# Design review: an antibody Fv against a YCII-related domain-containing protein

The target was a YCII-related domain-containing protein from Cystobacterineae.

Target sequence: MPSSLFFARLVPNRPDFPLSMTADEQATMRAHGEFLQGQFAAGTLVVAGPVLDPAGVFGMAVFEAESLDEVHRLLERDPARAVGRYEVASMGPSIVRPARPAGS

Starting Fv, numbered sequentially along each chain: VH: EVQLVQSGAEVKKPGESLKISCKGSGYTNTIIGDGWVRQMPGKGLEWMGIIVSQKSDIRYSPSFQGQVTISADKSITTAYLQWSSLKASDTAMYYCARLELKDKYTPLHWGQGTLVTVSS VL: DIVMTQTPLSSPVTLGQPASISCRSSQSLESFWDHTSLYWLQQRPGQPPRLLIYEVSNRASGVPDRFSGSGAGTDFTLKISRVEAEDVGVYYCMQAYAGPYTFGGGTKVEIK

Folding the sequences together gives this model.
């Protein structure tokens, strides 16, 4: 099966999270970052980061996978599930910047 | 330019209630956190707690939990610090401090302070 | 709670000479998703605190370039390259990395 792109939105469990994060929540977000960095190195994560929406900050990620079920299984391992929940959807046809050549 | 204007100095007796205010800019397209800071006479700064005005969620430092109430109005223009029963040990300068979440957590803005004097 | 330890407690300085203030946190302030939320504040006599440096090393608007911040992890430094009379006051470091936010104990800079 060819790969597809999937959009994931991580919605914090509490709305004040970015300005009032506890030390334990900071540790969870560090582990979340390490998890995503591993997915980036494996080629399954295309892009991730916080979205600074004035209506409420959320995390976003784009995954390359063979199915939506595969993304759901992957995200079960994300430590960030302790501080938020994921909303995931298939993406339609997309424009993605090619990787830059080494040394360019 | 962000300006935080606090209510005027207060002279109170032990057992009385008090509510002081910090008024900032009106509507913003950013998430605002308004914190309260105590400075006892001749002492350093103590973080008391923060309210995230868009969500009315409040976090207190442990030593202030149950000692004061932090609140804000729905327009997110004014934050409040309140005591139900003042003690002489509450005599201090109280500052509000605002964080705006834009590209990053900055800037930190300070009110001019409200002097609270509690004496019998 | 993250403890912020500031040294020295007092820094008497001859006009035009440098001053250096150290701040140590009880745990790393490094963030994966954001910059290090370490601030330096100035409180002149009889005035409210004022932001000098945000995110370790960035000067706030209107702060002279004689003020500089540096550090990483748990160790942070504020330097004043040439102390002027207007620099008299108390300097605080502050972490806004994890709640409850905390301050260093303060360093009094004065002209000797």
């Amino acid at each position: 099966m060819p790969s597809s792109l999937f959009f994931a939105r991580l919605v914090p469990n509490r709305p004040d999270f970015p300005l009032s994060m506890t030390a334990d929540e900071q540790a969870t977000m560090r582990a979340h970052g390490e998890f995503l960095q591993g997915q980036f190195a494996a080629g399954t994560l295309v892009v991730a980061g916080p979205v600074l929406d004035p209506a409420g900050v959320f995390g976003m990620a784009v995954f390359e996978a063979e199915s939506l079920d595969e993304v759901h299984r992957l995200l079960e391992r994300d430590p960030a599930r302790a501080v938020g929940r994921y909303e995931v959807a298939s993406m339609g046809p997309s424009i993605v910047r090619p990787a830059r050549p080494a040394g360019s | 330019e962000v300006q935080l204007v606090q209510s005027g100095a207060e002279v109170k007796k032990p057992g009385e209630s008090l509510k002081i205010s910090c008024k900032g800019s009106g509507y913003t397209n950013t998430i605002i956190g308004d914190g309260w800071v105590r400075q006892m006479p001749g002492k350093g700064l103590e973080w008391m707690g923060i309210i995230v005005s868009q969500k009315s969620d409040i976090r207190y430092s442990p030593s202030f939990q149950g000692q004061v109430t932090i609140s804000a109005d729905k327009s997110i223009t004014t934050a409040y610090l309140q005591w139900s029963s003042l003690k002489a040990s509450d005599t201090a300068m109280y500052y509000c401090a605002r964080l705006e979440l834009k590209d990053k957590y900055t800037p930190l803005h300070w009110g001019q302070g409200t002097l609270v004097t509690v004496s019998s | 709670d993250i403890v912020m330890t500031q040294t020295p407690l007092s820094s008497p300085v001859t006009l035009g000479q440098p001053a250096s203030i150290s701040c140590r946190s009880s745990q790393s302030l490094e963030s994966f998703w954001d910059h290090t939320s370490l601030y330096w504040l100035q409180q002149r006599p009889g005035q409210p605190p004022r932001l000098l440096i945000y995110e370790v090393s960035n000067r706030a608007s209107g702060v002279p370039d004689r003020f500089s911040g540096s550090g990483a992890g748990t160790d942070f430094t504020l330097k004043i390259s040439r102390v002027e009379a207007e620099d008299v006051g108390v300097y605080y470091c502050m972490q806004a990395y994890a709640g409850p936010y905390t301050f260093g104990g303060g360093t009094k800079v004065e002209i000797k």

All structures and binding effects below were computed, and experiments might show something different.

## CDR-L3 and the heavy-chain loops

Round 1 tested light-chain Y101I in CDR-L3, where the tyrosine formed a hydrogen bond to the backbone of target Leu19. The result was a large predicted loss, and the starting design remained the reference, the best design so far. The variant could not be placed reliably on the target. Isoleucine is shorter than tyrosine and has no hydroxyl, so it probably left that stretch of backbone without an anchor.

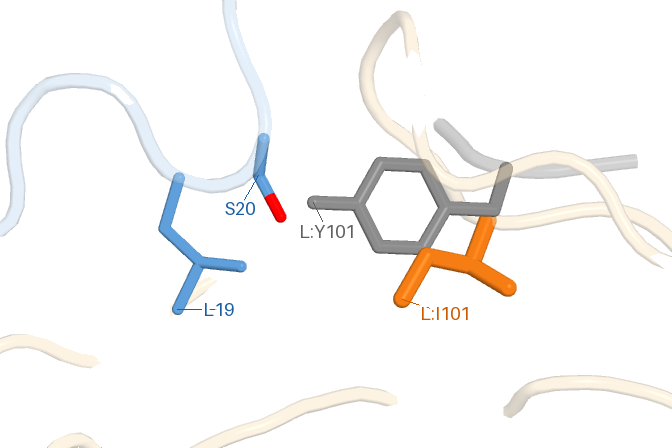
Light-chain Y101I beside target Leu19 and Ser20, with the old side chain in gray, the new one in orange and target residues in blue. The close-ups each come from a single predicted structure, whose polar contacts are dashed; a bond that most other predictions lack is treated as absent in the text.

Round 2 made heavy-chain D57E in CDR-H2. The aspartate lay against target Asp16, putting two negative charges close together. The mutation was predicted to be harmless but no help, and the reference stood. Glutamate kept both the contact and the charge pairing, which suggests that extra length alone changed little.

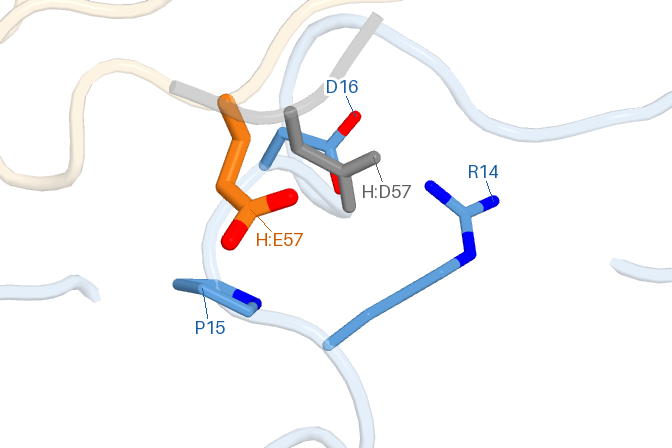
Heavy-chain D57E beside target Arg14, Pro15 and Asp16.

In round 3, heavy-chain I31R replaced a CDR-H1 isoleucine that rested on target Gly56 and Val57. This was expected to reduce affinity sharply and was dropped. No dependable model of the complex emerged. A long, charged side chain was probably hard to accommodate where a compact hydrocarbon had fitted, since burying arginine is costly without well-placed polar partners.

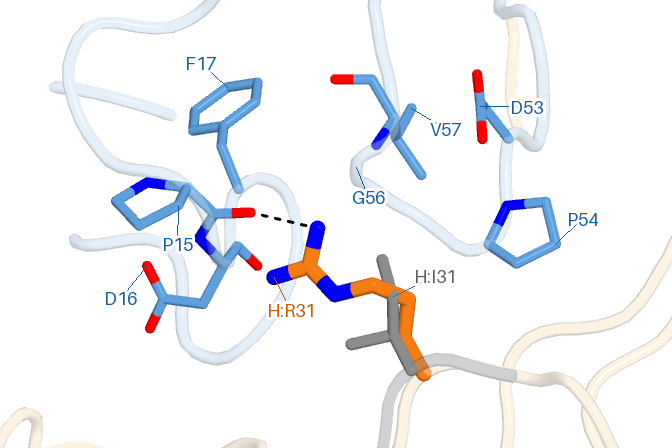
Heavy-chain I31R among target residues including Asp16, Pro54, Gly56 and Val57.

Round 4 introduced light-chain G99T in CDR-L3, where the glycine shared a backbone-to-backbone hydrogen bond with target Met21. The variant came out ahead in the prediction and became the reference. Threonine preserved that bond, added a side-chain hydrogen bond to the Met21 backbone and packed against target Ser20. Heavy-chain Leu101 also gained contact with target Leu19. The short, hydroxyl-bearing side chain seemed to reinforce the existing backbone pairing without disturbing it.

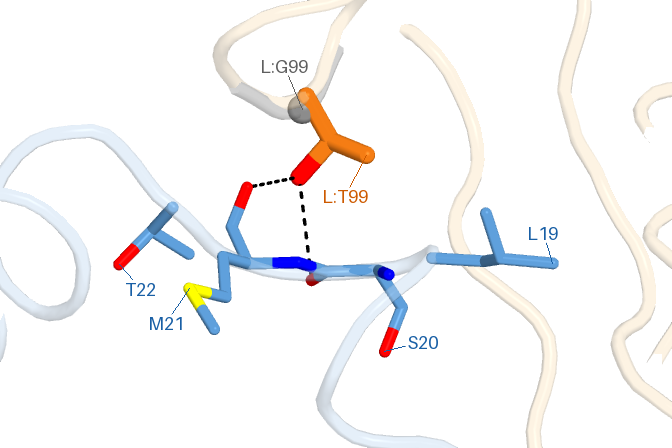
Light-chain G99T along target Leu19, Ser20, Met21 and Thr22.

Round 5 tried light-chain Y97K + T99Q. Tyr97 had packed against target Gln26 and hydrogen-bonded to it through its own backbone, while Thr99 held target Ser20 and Met21. The pair came out far behind in the prediction and was discarded. Its binding mode was too uncertain to yield contacts. Either the loss of the aromatic surface or the replacement of a close-fitting threonine with a longer amide could have been responsible.

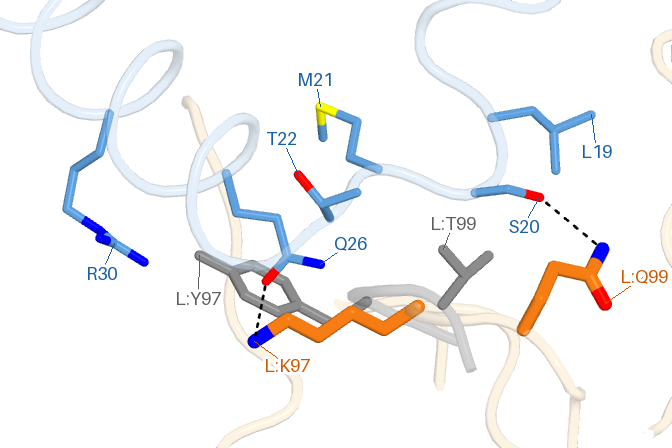
Light-chain Y97K + T99Q near target Ser20, Met21, Gln26 and Arg30.

Round 6 examined heavy-chain I32S, at a CDR-H1 position that only grazed target Leu19. Predicted affinity was essentially unchanged, so the reference kept its isoleucine. Serine made the same marginal contact, consistent with a side chain that contributed little directly to the interface.

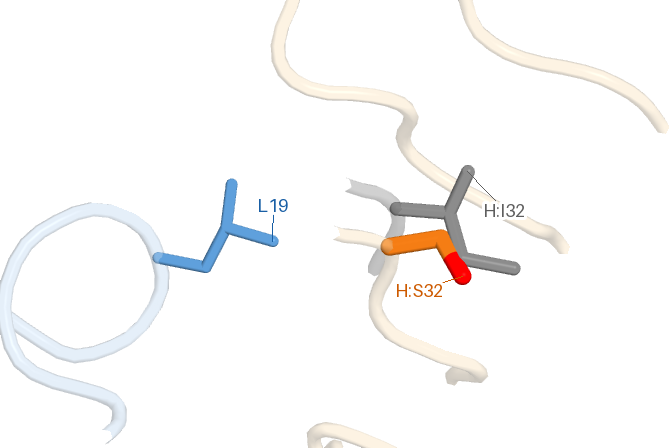
Heavy-chain I32S near target Leu19.

Round 7 combined heavy-chain G33K + R59H. Gly33 in CDR-H1 scarcely reached target Leu19, and Arg59 in CDR-H2 sat near another positive charge, target Arg14. The variant finished about level in the prediction and was not adopted. Lys33 packed against Leu19 and hydrogen-bonded to its backbone, while His59 both touched and hydrogen-bonded to target Ser20. Other contacts formed elsewhere, but Leu19 lost its packing with heavy-chain Leu101 and its hydrogen bond from light-chain Tyr101. The gains and losses may have cancelled.

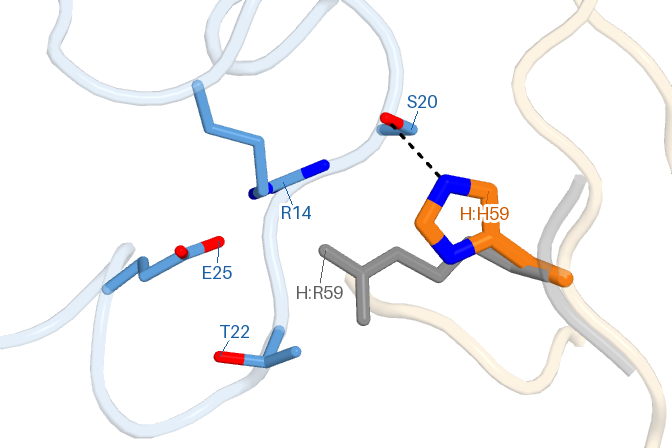
Heavy-chain R59H beside target Arg14, Ser20, Thr22 and Glu25.

## CDR-L1 at the target helix, and the heavy chain near target Leu19

Round 8 tested light-chain F32R in CDR-L1. The phenylalanine ring lay on Gly33 and Gln37 of a target helix. The mutation was predicted to be very harmful and was rejected, with no trustworthy bound arrangement to inspect. Glycine leaves a shallow, exposed patch on a helix, which an aromatic ring probably covered better than a flexible, charged arginine could.

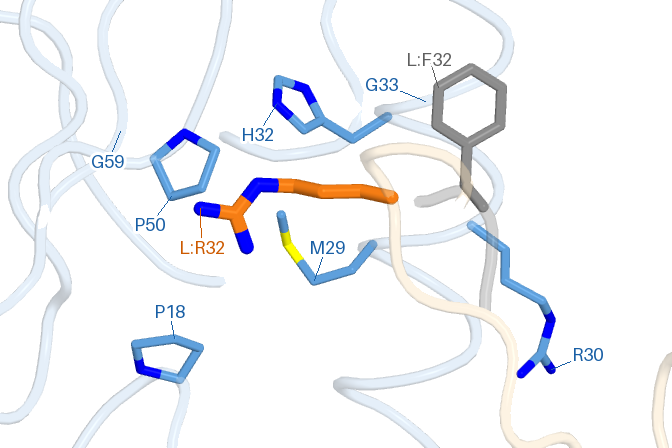
Light-chain F32R near target Met29, Arg30, His32 and Gly33.

Round 9 made heavy-chain G33E + R59T, again replacing the glycine at the edge of target Leu19 and the arginine near target Arg14. A large predicted loss followed, leaving the reference as it was. The Fv had no well-defined position on the target. Glutamate may have been repelled by nearby target Asp16, which would fit the tolerance of lysine in round 7, but its effect could not be separated from that of R59T.

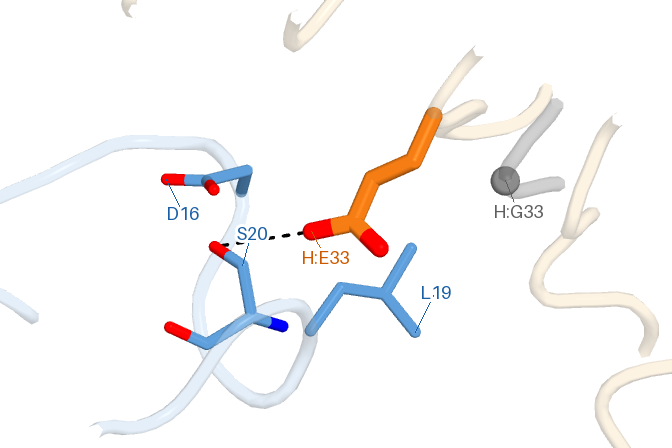
Heavy-chain G33E near target Asp16, Leu19 and Ser20.

In round 10, light-chain W33F shrank a CDR-L1 aromatic residue that contacted target Leu36 in the reference. No appreciable change in affinity was expected, and tryptophan was retained. Phenylalanine settled against target Pro50 instead, suggesting that this nonpolar patch could accept either ring.

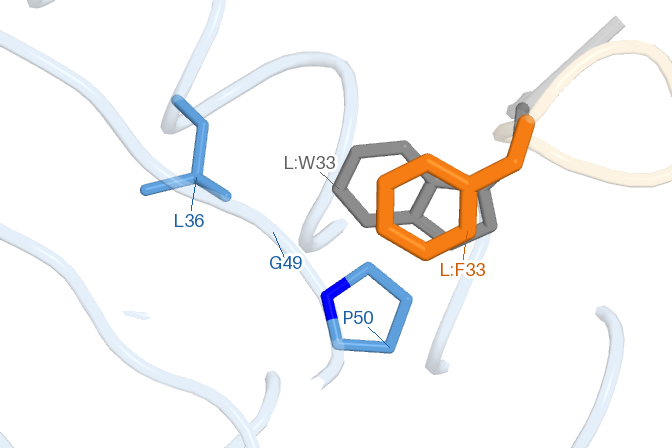
Light-chain W33F beside target Leu36, Gly49 and Pro50.

## Around target Pro15, Asp16 and Pro18

Round 11 introduced heavy-chain K55S in CDR-H2, where the lysine made only glancing contact with target Pro15. The mutation was expected to enhance affinity, and it joined light-chain G99T in the reference. Serine packed against both Pro15 and Asp16 of the target. A small polar residue apparently fitted this loop more closely than a long, mobile lysine, even though lysine carried the charge opposite to that of Asp16.

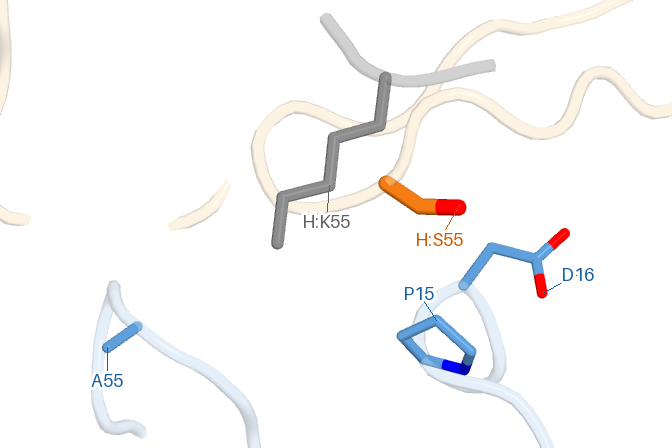
Heavy-chain K55S beside target Pro15, Asp16 and Ala55.

Round 12 tested heavy-chain V52Y, at a CDR-H2 valine tucked against target Asp16 and Leu19. It fell far behind in the prediction and was set aside. The complex could not be modelled with any certainty. The likeliest explanation was crowding, with a tyrosine ring too large for the space that valine had filled.

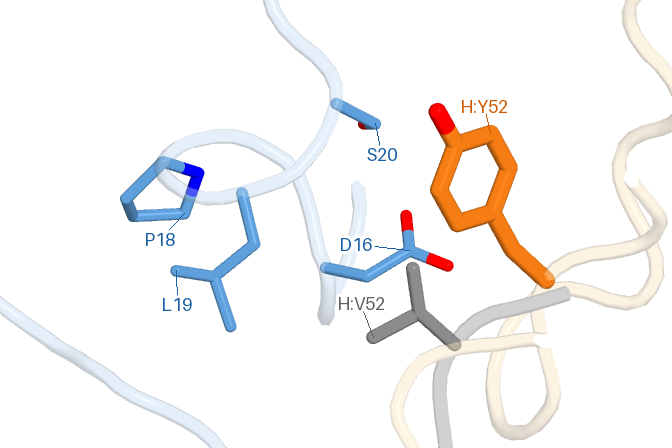
Heavy-chain V52Y beside target Asp16, Pro18, Leu19 and Ser20.

Round 13 repeated heavy-chain I32S, now on the reference carrying heavy-chain Ser55. Ile32 still only brushed target Leu19. This time the mutation was expected to reduce affinity, and the reference was kept. Ser32 remained peripheral, but other heavy-chain contacts shifted. Ile31 reached target Asp16, and Gln54 gained packing with target Pro15 and a hydrogen bond from its own backbone to Asp16. Meanwhile, Ser55 left Pro15, Arg59 left target Ser20, and Asp57 no longer sat close to the like charge of Asp16. These mixed changes did not clearly explain the loss.

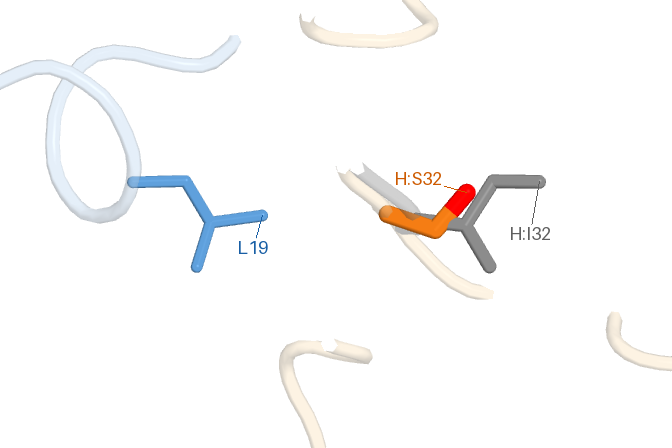
Heavy-chain I32S shown with target Leu19.

Round 14 tried heavy-chain I32S + light-chain D34L. Ile32 had its faint contact with target Leu19, and Asp34 in CDR-L1 had no consistent partner on the target. The combination gave a predicted gain and became the reference. Leu34 packed against target Pro18, while the heavy-chain contacts rearranged as in round 13. Because I32S alone had lost ground on the same reference, the comparison pointed to D34L, whose nonpolar side chain plausibly suited the proline ring better than a carboxylate did. Whether it would have helped without I32S was not tested.

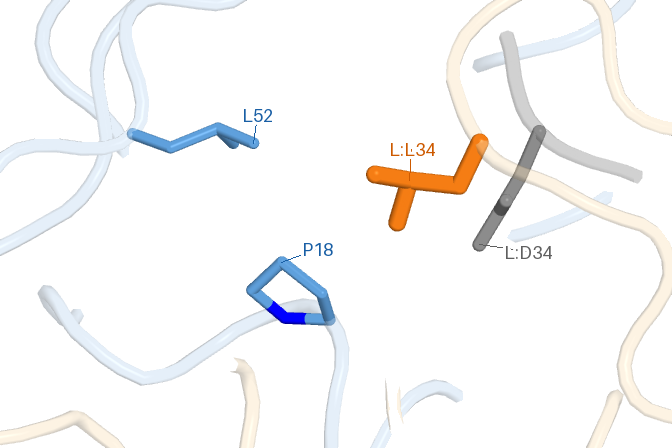
Light-chain D34L beside target Pro18 and Leu52.

Round 15 made heavy-chain S55V. In the new reference, the serine touched target Arg14 and hydrogen-bonded to target Asp16 through both backbone and side chain. The mutation was predicted to be strongly harmful and was not carried forward. Valine made no lasting contact with the target, heavy-chain Gln54 lost its hold on Pro15 and Asp16, and heavy-chain Asp57 stopped packing against Arg14. Together with round 11, this suggested that the position needed both small size and a hydrogen-bonding group, and that neighbouring contacts depended on that fit.

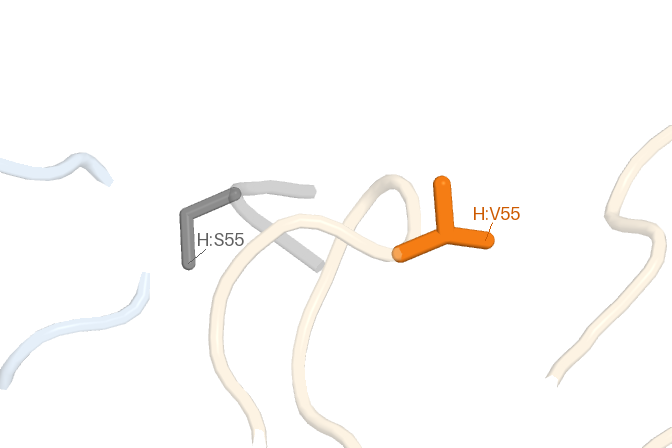
Heavy-chain S55V, with the old binder laid onto the new pose and no target residue near enough to be drawn.

## The interface as a whole

The best design was the round 14 variant, carrying heavy-chain I32S + K55S and light-chain D34L + G99T. It came out far ahead of the starting Fv in the prediction, with a well-defined modelled interface.

Final Fv: VH: EVQLVQSGAEVKKPGESLKISCKGSGYTNTISGDGWVRQMPGKGLEWMGIIVSQSSDIRYSPSFQGQVTISADKSITTAYLQWSSLKASDTAMYYCARLELKDKYTPLHWGQGTLVTVSS VL: DIVMTQTPLSSPVTLGQPASISCRSSQSLESFWLHTSLYWLQQRPGQPPRLLIYEVSNRASGVPDRFSGSGAGTDFTLKISRVEAEDVGVYYCMQAYATPYTFGGGTKVEIK

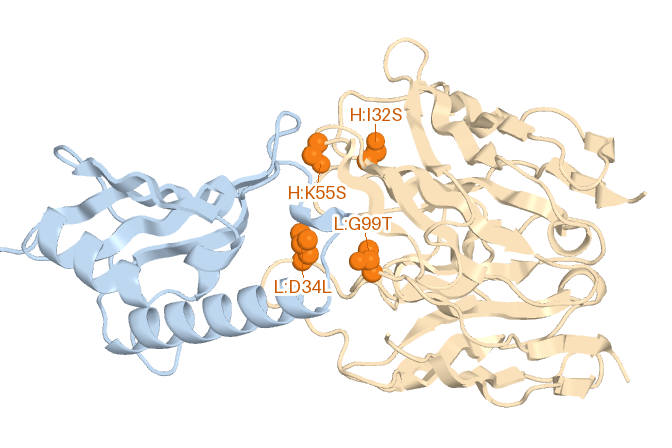
The whole final complex, with the target in pale blue, the binder in pale orange and side chains that differ from the start as orange spheres.

On the heavy chain, the predictions favored compact residues against the target segment from Arg14 to Ser20 and the nearby Pro54 to Val57. Ile31 and Val52 supplied nonpolar packing, and a small hydroxyl side chain at position 55 bonded to target Asp16. In the final model, Gln54 added hydrogen bonds and Asp57 formed a salt bridge with target Arg14. Heavy-chain Arg59 still lay near that same positive charge, but neither double mutation that removed it brought a predicted gain. Heavy-chain Ser32 showed no benefit by itself.

On the light chain, they favored aromatic rings at positions 32 and 33 against the target helix and the adjoining Pro50 patch, with either tryptophan or phenylalanine acceptable at 33, and leucine at 34 against target Pro18. In CDR-L3, they favored hydroxyl groups that reached the target backbone, Thr99 at Met21 and Tyr101 at Leu19, alongside Tyr97 at target Gln26 and Arg30.

The predictions argued against arginine at heavy-chain 31 or light-chain 32, a bulky ring at heavy-chain 52, and nonpolar replacements for heavy-chain Ser55 or light-chain Tyr101. Light-chain Y97K + T99Q and heavy-chain G33E + R59T were also disfavored as pairs. Overall, they favored keeping the established aromatic and aliphatic contacts while giving underused positions a short polar side chain beside the target's loops or a nonpolar one beside its Pro18.